A nanobody interface with a phosphopantothenoylcysteine decarboxylase-like protein

The starting design is a 115-residue nanobody that rests its three CDR loops against a largely helical site near the C-terminus of its target, an opisthokont protein similar to phosphopantothenoylcysteine decarboxylase Q8BZB2. All structures and binding changes described here are computational predictions, not experimental observations.

Target sequence: MEEPRKPENPNFTNLLIFATGSVATIKLPLLVQSLSEFDVNIRVIVSPSATRFLFAEDIQSIEKIAPIYRNEDEWAQPWARGDTVLHIELRKWAEVMLIAPLSANSLAAMAAGMCPGLGLSVVRAWDTTMRKKILVAPAMNTQMWLHPLTAQQLDVLRSWGWVKILDPVAKLLACGDLGVGGMMEVTDIIAEVIKEVELVKMNDV

Starting nanobody: QLQLVESGGGLVQAGGSMRLSCAASRNAIYIVIGWHRQAPGKQRELVAKIISDRIKYADSVKGRFTISRDNTKNTVYLQMNSLKVEDTAVYYCAALLREVIRWYWGQGTQVTVSS

This is the structural model for those sequences.
């Protein structure tokens, strides 16, 4: 018999995690489990392409800790006048958002203001008053990372003021070449997220 | 393993000043470092903290308390001026280490402000 998921704690900071389509998505269960050790309530959005990197046991392990939302959840019931809109509910709920991994395709959509799907709709509706931050951890192959569009699109995100880029890492590849564009190490992502959570708590004092 | 040791507490008259020190047993990179306090029968509360180059104070101590650090000595300080009876508490040094992303707490030092 599985235990029911604990209710959210109103004294905790609300953390929204959005995973997009990259092999780095295999790290999502570890991110959620590790972050759950801190005073945060977690909700997770997975894109359709992200789900290809998660086995059933990965989904189950995340769902023990946090609800998972998908694109179809926005319109799962017939909409009536007065009903809430899921991406608005999620953006109001979130005090900090983490996009990990942020794929090359999702970076391009985000920079262009395109919002296909739930996660990018939350981003498009985000609070522009600088009170809430979105941390993004890009993840893509070396050629995509070095492409001039990547730098330009990241500069667009930086220009908004509420987006923080968690820089990719360099790794020695199996072929012996130095690869860049891999997602920041999970431990470092957790440190950056918890730093932002602590900054949010400063405003509550 | 990090150890934090507070010193400098004691008895002081209202209106007086006191400086607390927190010495770390080794050099470390902190996500957060700062001071909390707990008065009898109350919950532990933030007094002041440093996150990177930003400093935040609790509203009740702004303008009276100053947090600073000396990285060469692995020490963080809390200068407390214009002390009030309601500042009476056990003061704790606390740090969140980047390396293991865990809180470490000192054993606390008593500050008593008499009228």

Numbering is sequential along each chain and follows no antibody scheme. In CDR1, I31 lies against target A191 and K195, and V32 against E198. In CDR2, K49 forms a salt bridge with target E198, while I51, R54 and K56 gather along the target stretch from K195 to M202. In CDR3, R98 pairs with target D188 and E192, and I101 covers a patch formed by target F38, T187, I190 and A191. Each round edits the best design so far, the incumbent, and is judged against it. Edits carry forward only when the variant becomes the incumbent.

Round 1 changes R to P at position 98, and computed binding goes down sharply. Arginine bridges to target D188 and E192 and leans on A191, whereas the proline variant cannot be placed reliably. Proline removes the positive charge and constrains the loop backbone, and either effect could be responsible.

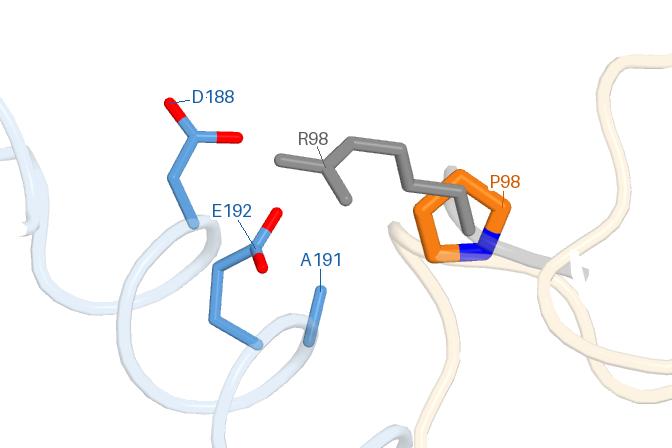
R to P at position 98, overlaid on the earlier pose near target D188, A191 and E192, with the old side chain gray, the new one orange and target residues blue. Only one of the repeated predictions is pictured each time, with dashes for its possible hydrogen bonds; some don't hold up in repeat predictions, and the text doesn't count them.

Round 2 changes R to I at position 54, and the variant scores above the incumbent and replaces it. Both side chains touch target L199, and a compact hydrocarbon may suit that leucine better. Binder I51 loses its contact with target M202, however, so the contacts offer no clear explanation.

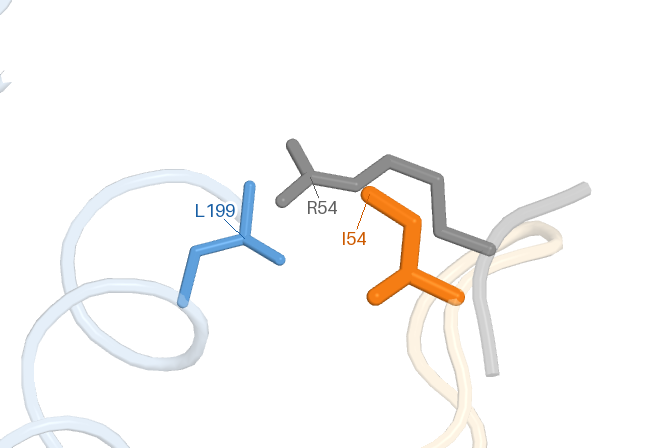
R to I at position 54, beside target L199.

Round 3 combines K to V at position 49 with I to V at position 51, a pair predicted to be severely damaging. In the incumbent, K49 engages both the carboxylate and the backbone of target E198, and I51 lies across target K195, E198 and L199. The variant has no dependable binding geometry. Lost charge and shorter reach are both plausible causes.

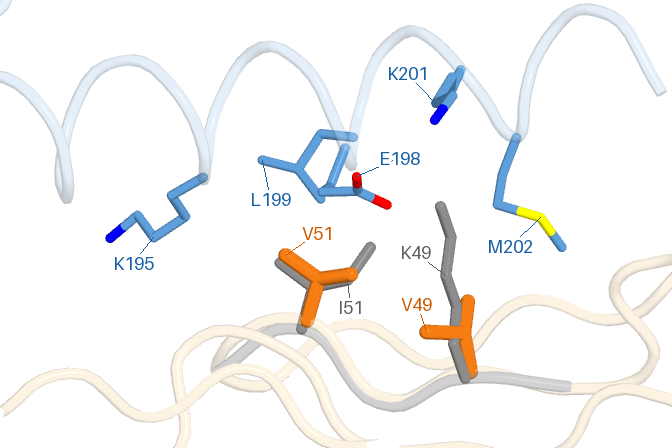
K to V at position 49 and I to V at position 51, overlaid on the earlier pose near target K195, E198, L199 and M202.

Round 4 changes I to V at position 101 and is predicted to be tolerated, scoring about level with the incumbent, which stays. Valine gives up target T187 but keeps F38, I190 and A191, suggesting that these nonpolar contacts matter more.

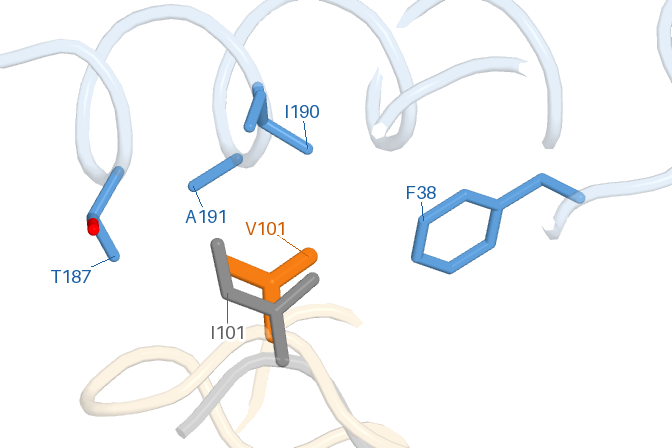
I to V at position 101, among target F38, T187, I190 and A191.

Round 5, R to Y at position 98 with I to W at position 101, underperforms by a wide margin in silico. No convincing complex emerges. Tyrosine cannot replace the salt bridge to target E192, and tryptophan may be too bulky for the patch around target F38, but the two effects cannot be separated.

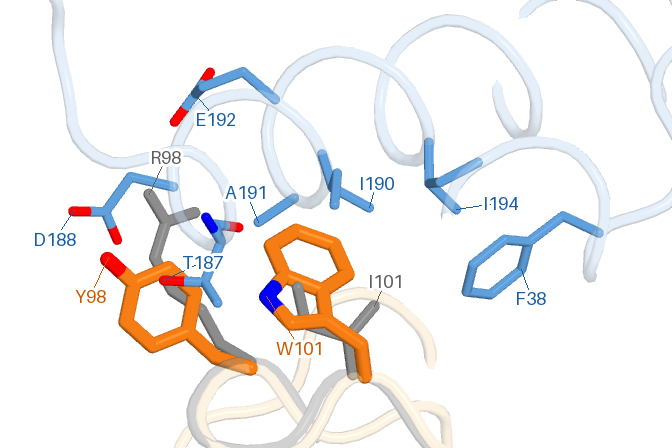
R to Y at position 98 and I to W at position 101, overlaid on the earlier pose near target F38, D188, I190 and E192.

Round 6 changes S to R at position 52 and scores far below the incumbent. Serine only grazes target K195, and with arginine the nanobody's placement becomes uncertain. A long cation beside that lysine probably brings repulsion, crowding or both.

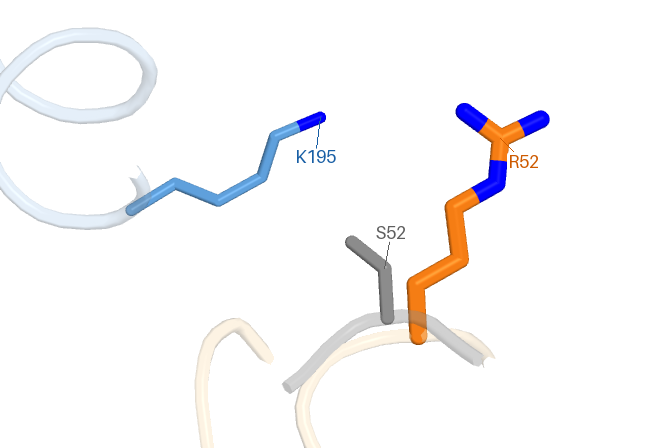
S to R at position 52, overlaid on the earlier pose beside target K195.

Round 7 pairs S to D at position 52 with I to R at position 54, and computed binding goes up, giving a new incumbent. Aspartate turns the marginal contact with target K195 into a salt bridge, while R54 rests on target L199 as isoleucine did. Binder I51 regains target M202, and binder K56 adds a hydrogen bond to the M202 backbone and a salt bridge to target D204. Because position 54 has reverted, D52 is the only difference from the starting design and accounts for the predicted advantage over it.

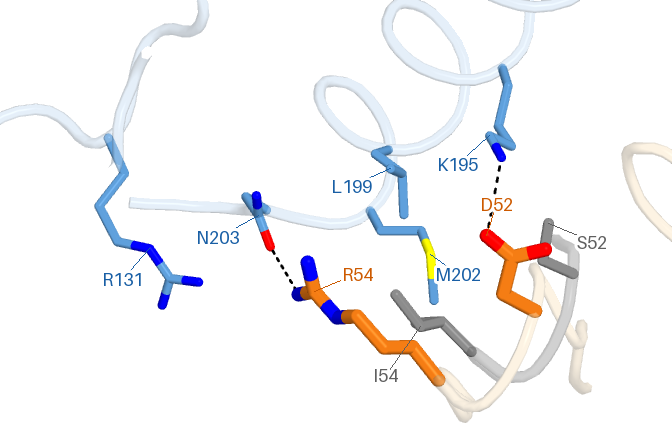
S to D at position 52 and I to R at position 54, with target R131, K195, L199, M202 and N203.

Round 8 changes D to G at position 52, which is predicted to be highly damaging. Glycine has no side chain to pair with target K195, and the variant finds no well-defined position. The lost charge is a likely cause, although the uncharged serine supports a complex, so added loop flexibility may contribute.

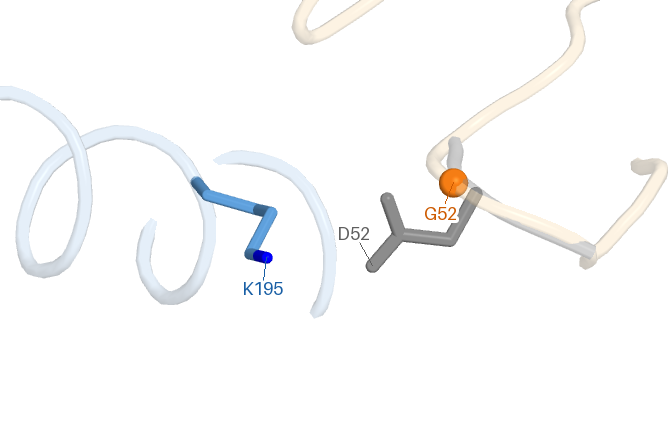
D to G at position 52, overlaid on the earlier pose beside target K195.

Round 9, R to K at position 54 with I to S at position 101, scores below the incumbent. Lysine touches target M202 where arginine touched L199, and serine only skims the patch that isoleucine covered. A small polar group seems poorly suited to target F38 and I190, though either edit could contribute.

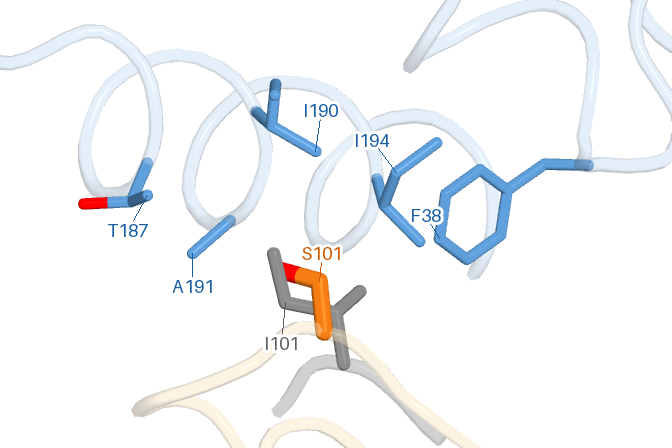
I to S at position 101, among target F38, T187, I190 and A191.

Round 10 changes K to H at position 49 and I to N at position 51, and computed binding goes down steeply. The variant cannot be positioned with confidence. Histidine, shorter and mostly neutral, is probably a poor partner for target E198, while asparagine puts a polar amide where isoleucine met target L199 and M202. Neither edit is tested alone.

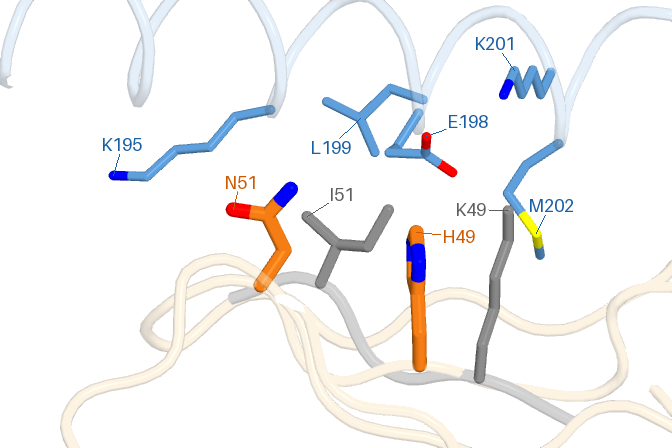
K to H at position 49 and I to N at position 51, with target K195, E198, L199 and M202.

Round 11 changes I to V at position 31 and underperforms in silico. Both residues contact target A191 and K195, so the partners alone do not explain the drop. Valine may simply fill the space less completely.

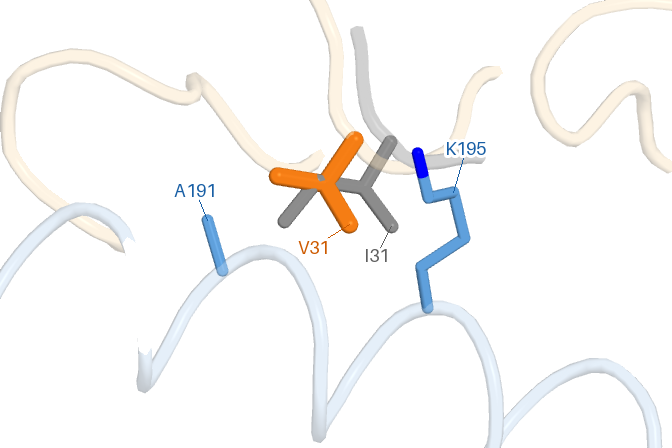
I to V at position 31, beside target A191 and K195.

Round 12 combines D to W at position 52 with W to K at position 103, and the variant scores far below the incumbent. It has no reliable bound arrangement. A bulky neutral ring replaces the salt-bridge partner of target K195, a plausible cost. Binder W103 only brushes target E198, but it may support the shape of CDR3.

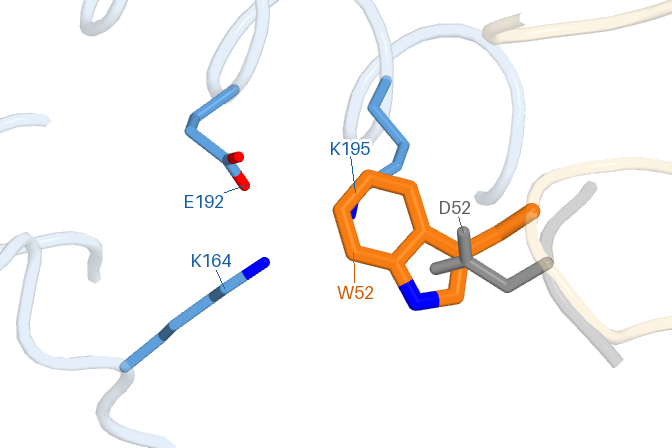
D to W at position 52, overlaid on the earlier pose near target K164, E192 and K195.

Round 13 changes I to V at both positions 51 and 101, and the variant outperforms the incumbent in silico and succeeds it. V51 releases target K195 but keeps E198, L199 and M202, and V101 retains target F38, I190 and A191. Binder K56 shifts its hydrogen bond from the backbone of target M202 to that of K201 and loses its bridge to D204. These contacts do not readily explain the gain. The neutral round 4 hints that position 51 contributes, perhaps by letting CDR2 settle differently, but that test used another background.

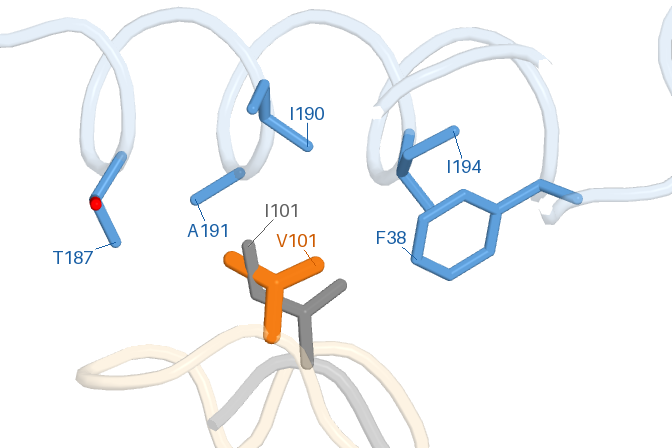
I to V at position 101, with target F38, I190, A191 and I194.

Round 14 changes V to M at position 101, and computed binding goes down. Methionine keeps valine's partners and also reaches target I194. Elsewhere, binder L96 meets target F38, while binder K49 loses target M202. The longer, more flexible side chain may shift the fit enough to outweigh the added contacts.

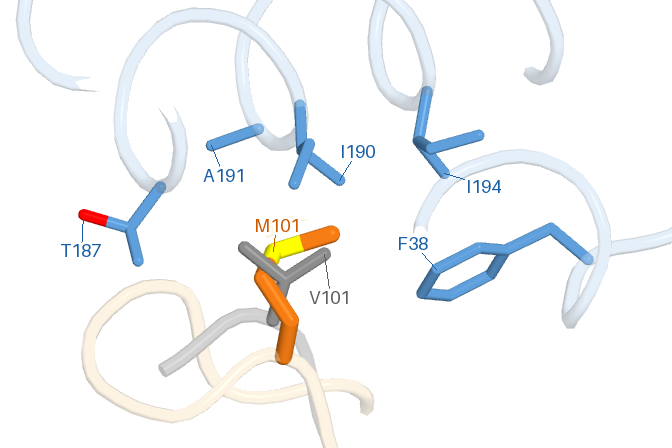
V to M at position 101, among target F38, I190, A191 and I194.

Round 15, V to S at position 51 with K to E at position 56, is predicted to be strongly damaging. No trustworthy complex results. Serine offers less nonpolar surface to target L199 and M202. Glutamate cannot donate lysine's hydrogen bond to the target K201 backbone and may be repelled by target D204. Either edit could explain the loss.

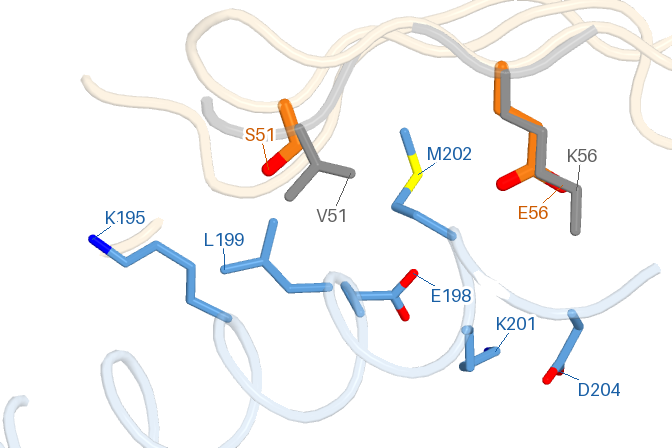
V to S at position 51 and K to E at position 56, overlaid on the earlier pose near target L199, K201, M202 and D204.

The best design of the series is the round 13 variant, which scores far above the start and has a confidently predicted interface. It carries I to V at position 51, S to D at position 52 and I to V at position 101. In its final model, binder R54 hydrogen-bonds to target N203.

Final nanobody: QLQLVESGGGLVQAGGSMRLSCAASRNAIYIVIGWHRQAPGKQRELVAKIVDDRIKYADSVKGRFTISRDNTKNTVYLQMNSLKVEDTAVYYCAALLREVVRWYWGQGTQVTVSS

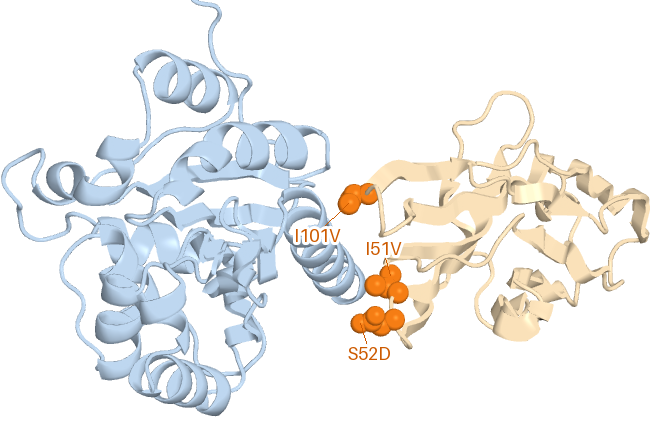
The whole final complex, with the target pale blue, the nanobody pale orange and side chains that differ from the start as orange spheres.

The predictions favor a binder that matches the charges along this helical site. The clearest case is aspartate at binder position 52, opposite target K195. Arginine at 98 suits target D188 and E192. Lysines at 49 and 56 appear to suit target E198 and the backbone around K201, although both are tested only in paired edits.

Between these polar anchors, the predictions favor branched aliphatic side chains: isoleucine at binder position 31, valine or isoleucine at 51 against target L199 and M202, and either of those at 101 against target F38 and I190. Position 54 accepts arginine or isoleucine, with isoleucine ahead in the one direct comparison. The changes to avoid are proline at 98, arginine or glycine at 52, valine at 31 and methionine at 101. On the weaker evidence of paired edits, the predictions also disfavor polar residues at 51 or 101 and large aromatics at 52, 98 or 101.